Student: One lysine in this site meets both an aromatic ring and an acidic side chain of the starting minibinder. The target is sarcosine oxidase subunit gamma from Alphaproteobacteria.

Target: MILKENYYVDKSKVTTPLNGFSKNIGDVFLKEILFEIYCISVPKNMEKNSIITLKKILNINPPNIGKSVLNKEKSIRLIKNSSDQYFILFSIDFKNISKIITMLEKSFYITEQSDAWACIDISGSQTHSCLERICTLDLSNSAYEINSATRTLMEHLNVFVIKVTEENFILMSASSSALSFLEAIQTSAENIM

Starting binder: SDDAFQDFLRSLITDDLTPEEIRNNLSVVRMFHELDEGFGILSDEDRALVERAIAALEEKAAQ

The predicted pose of the binder on its target:
């Protein structure tokens, strides 16, 4: 049995940035969610080819900038960050990621970024009230459609905000500031109870 | 879809391609051929179209 003071004795086990955080605060439901995350960059003058290649390999019609698309199985989310950059989020239990990445490496510059990001799933009837206090982006249903995925500031941190449903978002922040980000969300949720 | 991929392949083969365009288009279709050889990603119909596109572009390159 490991005593609390000696948690660092065993370093063989990989931990997640938020240690599996899960908490309901009123009608705001927060949990850490895990993805395998890759950033892919389109080589110069290969924009048309990149669209066809992504369609063929991922079976996804690539989205416009600031949007995302799920594949049919909902196991892959493709996000267009800019004119030449995408994120690919694989469900943590997705099989054969290495095969897909090997295929994509023929056409794209790729970096694995799973450890660079902490992802928070926020849901519940008070999600909008919680986020509006800390977010500069208008996330209302009329201004931010489902599958929108853009970078914005939340409490002075750069965060990707993915709208999954009208009352469900995935928030991606840098792992290095993930605990501070989570604390800001919790404080907002507590203040609206 | 098969239709979008086939339309894309046809767009790479026109009568007025420059030598640079021929080289670039060959690189693209050969990449799909290589992916199919390694990973089996093409249907029989799409594979045949890729092979025909390579042959057509190689003929243009030889002119």
């Amino acid at each position: 049995m490991i005593l609390k003071e000696n948690y660092y004795v065993d370093k063989s086990k990989v931990t997640t940035p938020l240690n599996g955080f899960s908490k309901n605060i009123g009608d705001v439901f927060l949990k850490e969610i895990l993805f395998e995350i890759y950033c892919i960059s389109v080589p110069k003058n290969m924009e048309k080819n990149s669209i066809i290649t992504l369609k063929k390999i991922l079976n996804i019609n690539p989205p416009n900038i600031g949007k995302s698309v799920l594949n049919k199985e909902k196991s892959i989310r493709l996000i267009k960050n800019s004119s030449d950059q995408y994120f690919i989020l694989f469900s943590i239990d997705f099989k054969n990621i290495s095969k897909i990445i090997t295929m994509l490496e023929k056409s794209f510059y790729i970096t694995e970024q799973s450890d660079a990001w902490a992802c928070i799933d926020i849901s519940g009837s008070q999600t909008h009230s919680c986020l509006e206090r800390i977010c500069t982006l208008d996330l209302s249903n009329s201004a931010y459609e489902i599958n929108s995925a853009t970078r914005t500031l939340m409490e002075h941190l750069n965060v990707f905000v993915i709208k999954v449903t009208e009352e469900n978002f995935i928030l991606m922040s840098a792992s290095s500031s993930a605990l501070s980000f989570l604390e800001a969300i919790q404080t907002s949720a507590e203040n609206i109870m | 879809s098969d239709d979008a991929f086939q339309d894309f392949l046809r767009s790479l083969i026109t009568d007025d391609l420059t030598p640079e365009e021929i080289r670039n288009n060959l690189s693209v279709v050969r990449m799909f051929h290589e992916l199919d050889e390694g990973f089996g990603i093409l249907s029989d119909e799409d594979r045949a179209l890729v092979e025909r596109a390579i042959a057509a572009l190689e003929e243009k390159a030889a002119q």

Tutor: That is target Lys56, which lies against binder Phe5 and forms a salt bridge with binder Asp46. Every structure and effect on binding here is computed, not measured. Each trial is compared with the baseline, the best design so far, and only improvements carry forward.

Student: Briefly, what does Met31Phe do to binding?

Tutor: It is predicted to impair it greatly. Binder Met31 grazes target Asn49, Thr53, Lys106 and Ser107, and with phenylalanine no reliable pose emerges. A rigid ring may not fit where a flexible chain does.

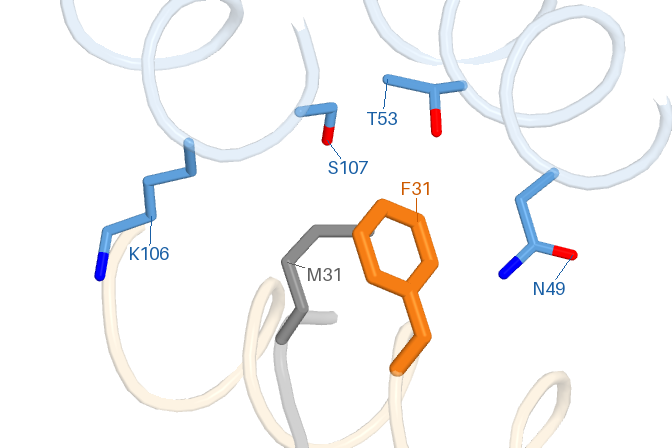
Met31Phe, with the old side chain gray, the new one orange, and target Asn49, Thr53, Lys106 and Ser107 blue. Dashes in these pictures mark polar contacts in a single prediction; the description keeps to bonds found in a majority of the models.

Student: With Phe5Leu/Phe32Tyr, would the complex be more or less stable?

Tutor: Less stable, by prediction. Binder Phe5 rests on target Ile52 and Lys56, and binder Phe32 on target Thr53. The variant's placement is uncertain; either the lost ring or the added hydroxyl could be responsible.

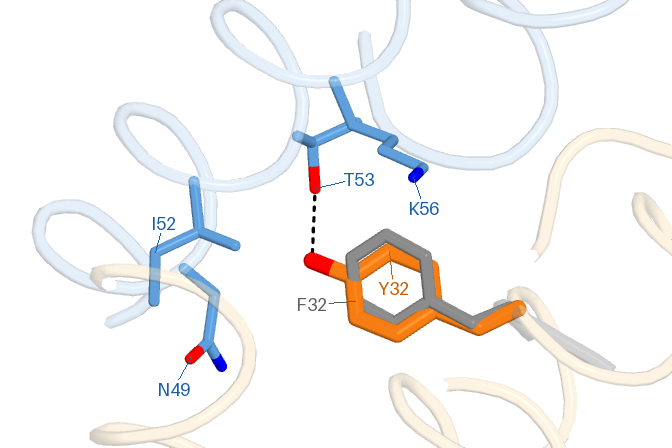
Phe32Tyr with target Asn49, Ile52, Thr53 and Lys56.

Student: Might Phe39Leu bind more poorly?

Tutor: Yes, far poorer binding is expected. Binder Phe39 covers target Lys99, Thr102 and Met103, whereas the variant has no dependable pose. Leucine is hydrophobic too, but probably too small to span that patch.

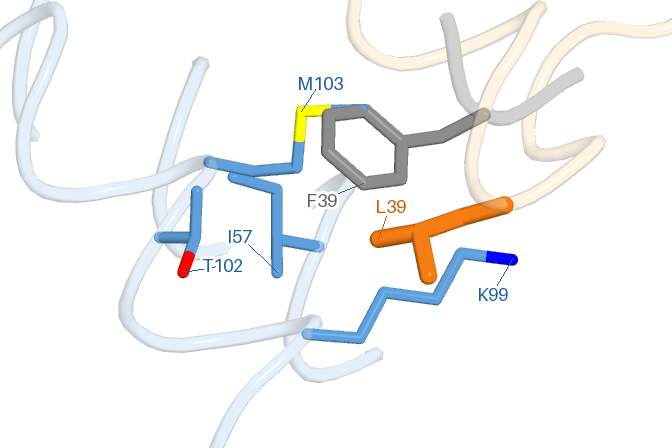
Phe39Leu with target Ile57, Lys99, Thr102 and Met103.

Student: Say whether Phe8Ile/Val28Gln raises binding.

Tutor: It doesn't; predicted binding falls sharply. Binder Phe8 leans on target Ile52 and binder Val28 on target Asn49, and the variant cannot be placed confidently. Shrinking one hydrophobic side chain and making the other polar may loosen the fit.

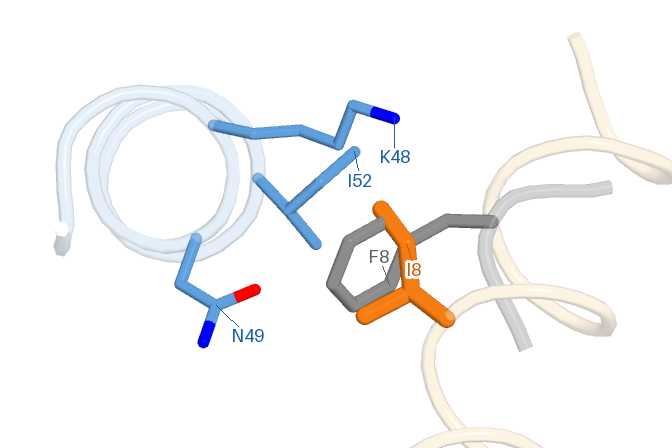
Phe8Ile with target Lys48, Asn49 and Ile52.

Student: Is Leu12Asn/Asp46Glu neutral for binding?

Tutor: No, it is predicted to be beneficial, and becomes the baseline. Binder position 12 has no lasting target contact either way, while the longer Glu46 keeps the salt bridge to target Lys56. Binder Asn24 now meets target Met46, and binder Asn25 hydrogen-bonds to target Asn49. The binder may seat better, though neither replacement can take sole credit.

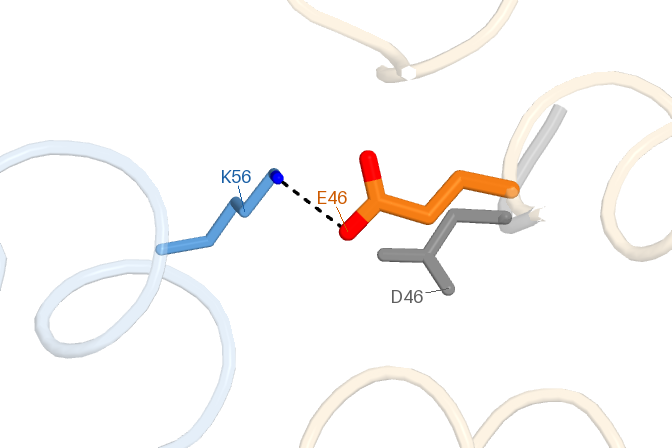
Asp46Glu with target Lys56.

Student: In short, Glu34Ala/Leu35Phe and binding?

Tutor: A large predicted loss. Binder Glu34 brushes target Lys106, and alanine gives that up. Binder Phe35 keeps leucine's contacts with target Met103 and Lys106, and binder Phe32 even gains target Ile57. Contacts alone don't explain the drop; lost charge attraction or crowding might.

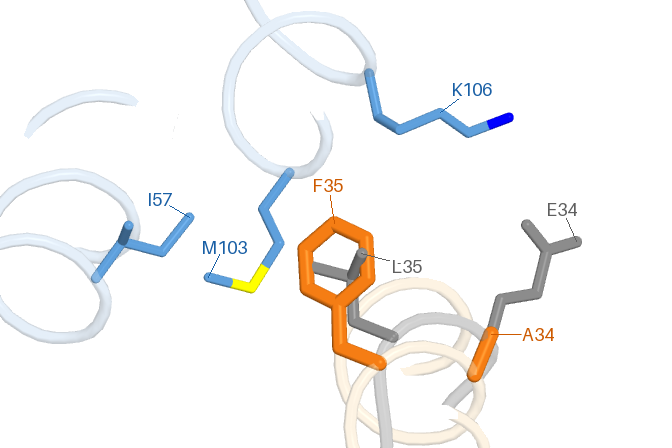
Glu34Ala/Leu35Phe with target Ile57, Met103 and Lys106.

Student: Would Phe32Asn/Ile41Tyr make the complex more or less stable?

Tutor: Much less stable in the model, with no trustworthy pose. In the baseline, binder Phe32 lies on target Thr53 and Lys56, while binder Ile41, in a loop, skims target Lys56 and Met103. A small amide probably cannot supply the ring's packing, but the tyrosine could also interfere.

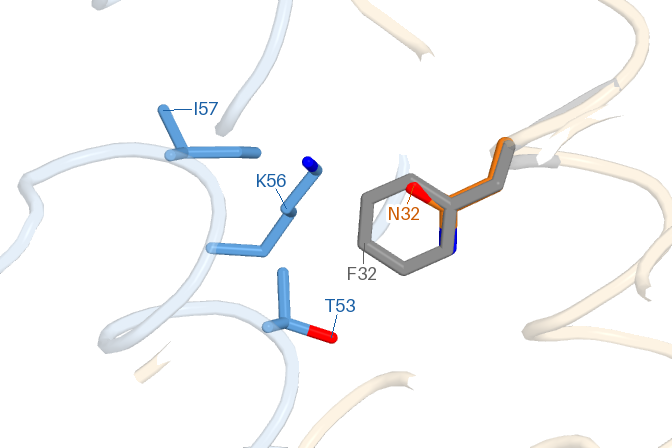
Phe32Asn laid onto the earlier pose, with target Thr53, Lys56 and Ile57.

Student: Should Met31Leu be expected to bind more poorly?

Tutor: Yes, much weaker binding is predicted. Both side chains press on target Lys106, but binder Asn25 loses its hydrogen bond to target Asn49. Since phenylalanine also fares badly, this position may need methionine's slender, unbranched shape.

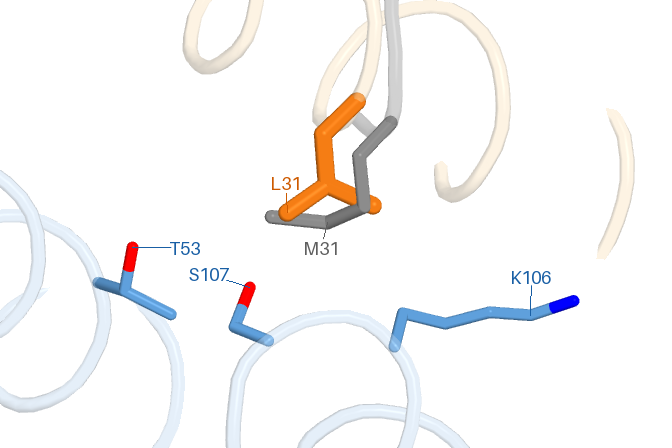
Met31Leu with target Thr53, Lys106 and Ser107.

Student: Does Gly38Gln raise binding?

Tutor: It does in the prediction, and joins the baseline. Neither residue touches the target steadily, but binder Ile41 now settles on target Met103. Glutamine favors a helix more than glycine does, so it may steady the binder's second helix and the following loop.

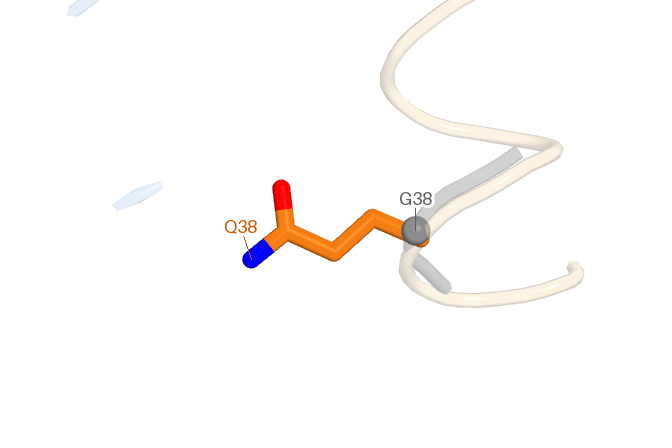
Gly38Gln, with no target residue close enough to draw.

Student: Is Glu34Gln a neutral replacement?

Tutor: No, it is computed to be highly detrimental, leaving the pose unresolved. Binder Glu34 only grazes target Lys106, but glutamine is nearly the same size, which suggests that the negative charge matters.

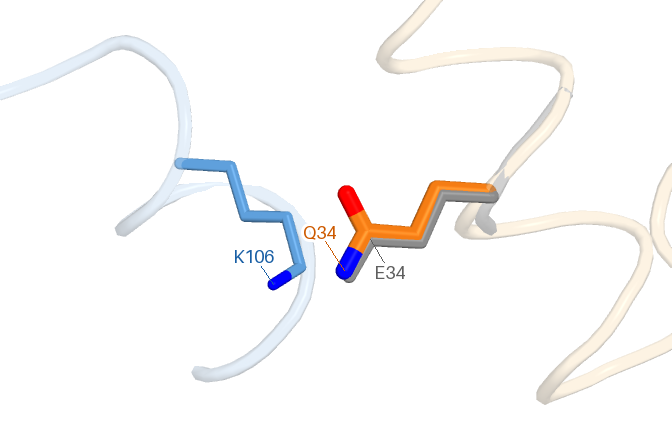
Glu34Gln laid onto the earlier pose, with target Lys106.

Student: Briefly, how does Asp2Tyr/Glu46Asp affect binding?

Tutor: It impairs predicted binding. Binder position 2 loses its charge and its faint contact with target Lys55, while binder Asp46 still pairs with target Lys56. Weaker attraction or shorter reach could matter; this trial cannot separate them.

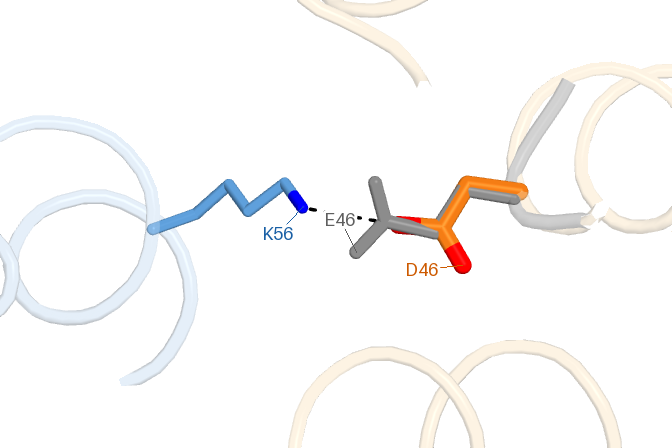
Glu46Asp with target Lys56.

Student: If Glu34Asn/Leu35Gln went in, would the complex be more or less stable?

Tutor: Far less stable, as modelled, and without a convincing pose. The binder loses both an acid near target Lys106 and the leucine that covers target Met103 and Lys106. Neutral amides seem poor substitutes for charge and nonpolar packing.

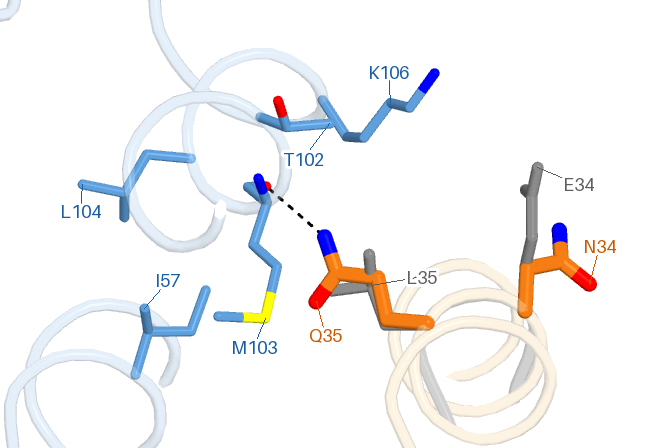
Glu34Asn/Leu35Gln with target Ile57, Thr102, Met103, Leu104 and Lys106.

Student: Might Phe5Ile/Phe8Leu bind less well?

Tutor: Yes, it is expected to bind far less well. Both positions still touch target Ile52, and binder Ile5 still reaches target Lys56. However, binder Phe39 leaves target Thr102, and binder Ile41 trades target Met103 for a backbone hydrogen bond to target Lys56. Smaller side chains may shift the binder at the expense of packing elsewhere.

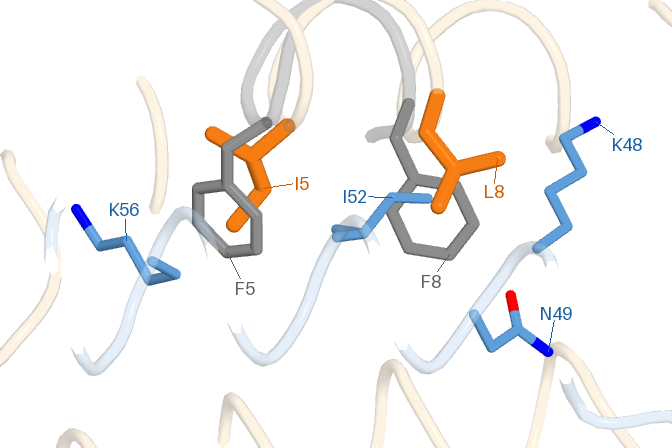
Phe5Ile/Phe8Leu with target Lys48, Asn49, Ile52 and Lys56.

Student: Say whether Asn25Lys/Glu34Asp strengthens binding.

Tutor: It doesn't; computed binding drops steeply, and the pose is unreliable. Lysine removes the binder amide that hydrogen-bonds to target Asn49, and aspartate keeps the charge near target Lys106 but shortens its reach. Either could be costly.

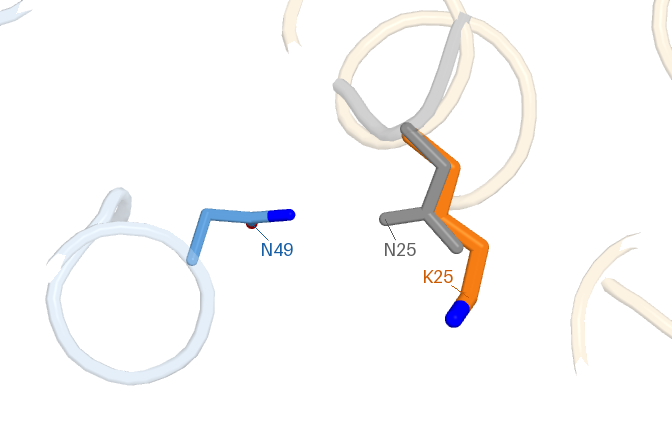
Asn25Lys laid onto the earlier pose, with target Asn49.

Student: Is Glu20Arg/Glu34Trp neutral as far as binding goes?

Tutor: No, it is predicted to be detrimental, and the binder sits differently. Its glutamates lightly touch target Asn45 and Lys106 in the baseline. Now binder Arg20 forms a salt bridge with target Asp93, while binder Trp34 lies on target Lys56 and Asn59 and hydrogen-bonds to that lysine's backbone. These contacts apparently don't make up for the old arrangement.

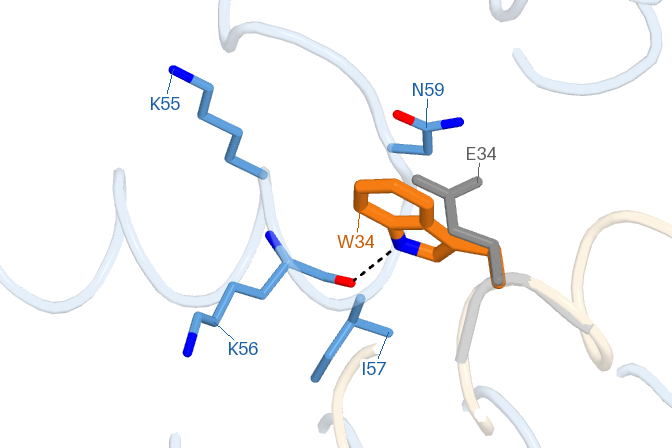
Glu34Trp, with the old binder laid onto the new pose, beside target Lys55, Lys56, Ile57 and Asn59.

Student: In brief, Phe5Leu/Phe8Leu and binding?

Tutor: Modelled binding weakens. The leucines keep the rings' partners, binder Phe32 gains target Ile52, and binder Ile41 gains a backbone hydrogen bond to target Lys56. Yet binder Phe39 and Ile41 again lose target Thr102 and Met103 respectively, suggesting that the rings help position the whole binder.

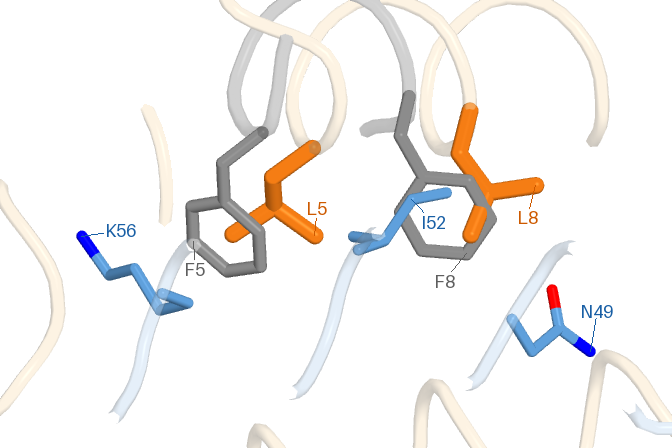
Phe5Leu/Phe8Leu with target Asn49, Ile52 and Lys56.

Student: Would Ala4Asp/Leu35Pro leave the complex more or less stable?

Tutor: Much less stable, by prediction, with no clear placement. Binder Ala4 skims target Ile52 and Lys55, and binder Leu35 sits on target Met103 and Lys106. Proline probably disrupts the second helix, though the aspartate may contribute.

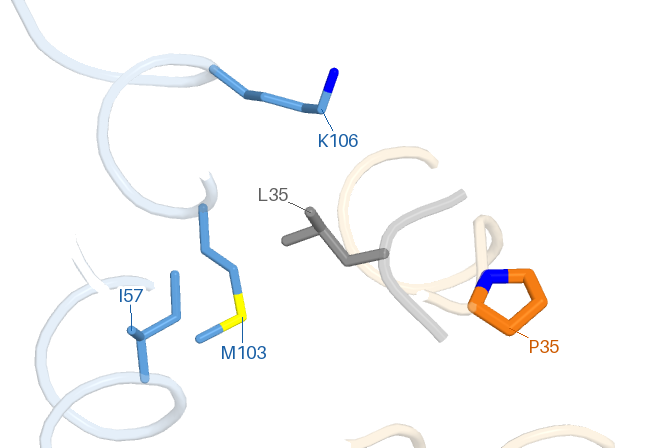
Leu35Pro laid onto the earlier pose, with target Ile57, Met103 and Lys106.

Student: Might Ser27Ile/Val29Ala bind more poorly?

Tutor: No, it is expected to bind better, and becomes the baseline. Neither binder position holds a steady target contact before or after, so contacts don't explain the gain. An effect on the second helix itself is possible.

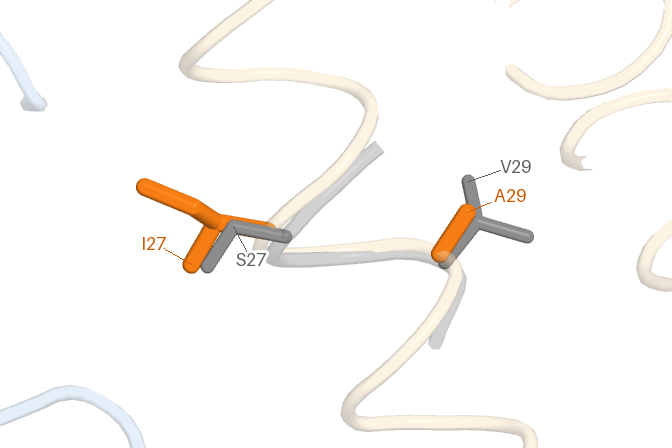
Ser27Ile/Val29Ala, with no target residue close enough to draw.

Student: Which design is best overall?

Tutor: The one carrying Leu12Asn/Ser27Ile/Val29Ala/Gly38Gln/Asp46Glu. Its predicted binding is far better than the starting design's, and its interface is modelled with confidence.

Final binder: SDDAFQDFLRSNITDDLTPEEIRNNLIVARMFHELDEQFGILSDEERALVERAIAALEEKAAQ

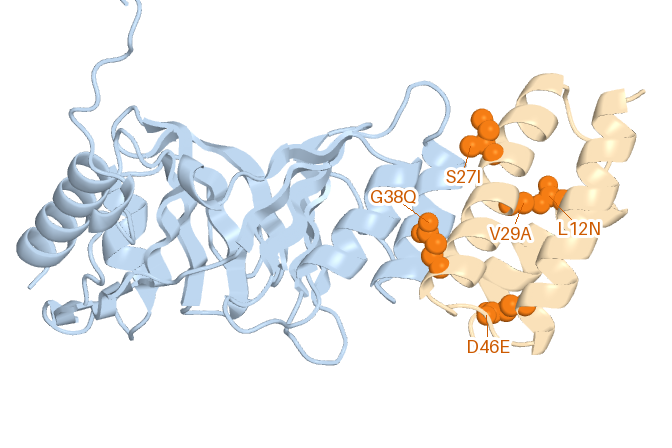
The whole final complex, with the target pale blue, the binder pale orange, and side chains that differ from the start as orange spheres.

Student: What does this target want from a binder?

Tutor: The predictions favor broad hydrophobic side chains against its helices, where even lysines offer nonpolar stems. Binder Phe5 and Phe8 cover target Ile52; binder Phe32 covers target Thr53, Lys56 and Ile57; and binder Leu35, Phe39 and Ile41 gather around target Met103. Beside target Lys106, flexible methionine is preferred at binder position 31.

Around that core, they favor binder Glu34 and Glu46 opposite target Lys106 and Lys56, with hydrogen bonds from binder Glu20 and Asn24 to target Asn45 and from binder Asn25 to target Asn49. They disfavor shrinking the rings, putting polar residues or proline into the hydrophobic face, and replacing binder Glu34, although much of that evidence comes from paired replacements. The predicted gains all leave the hydrophobic core intact and mostly alter positions without steady target contact.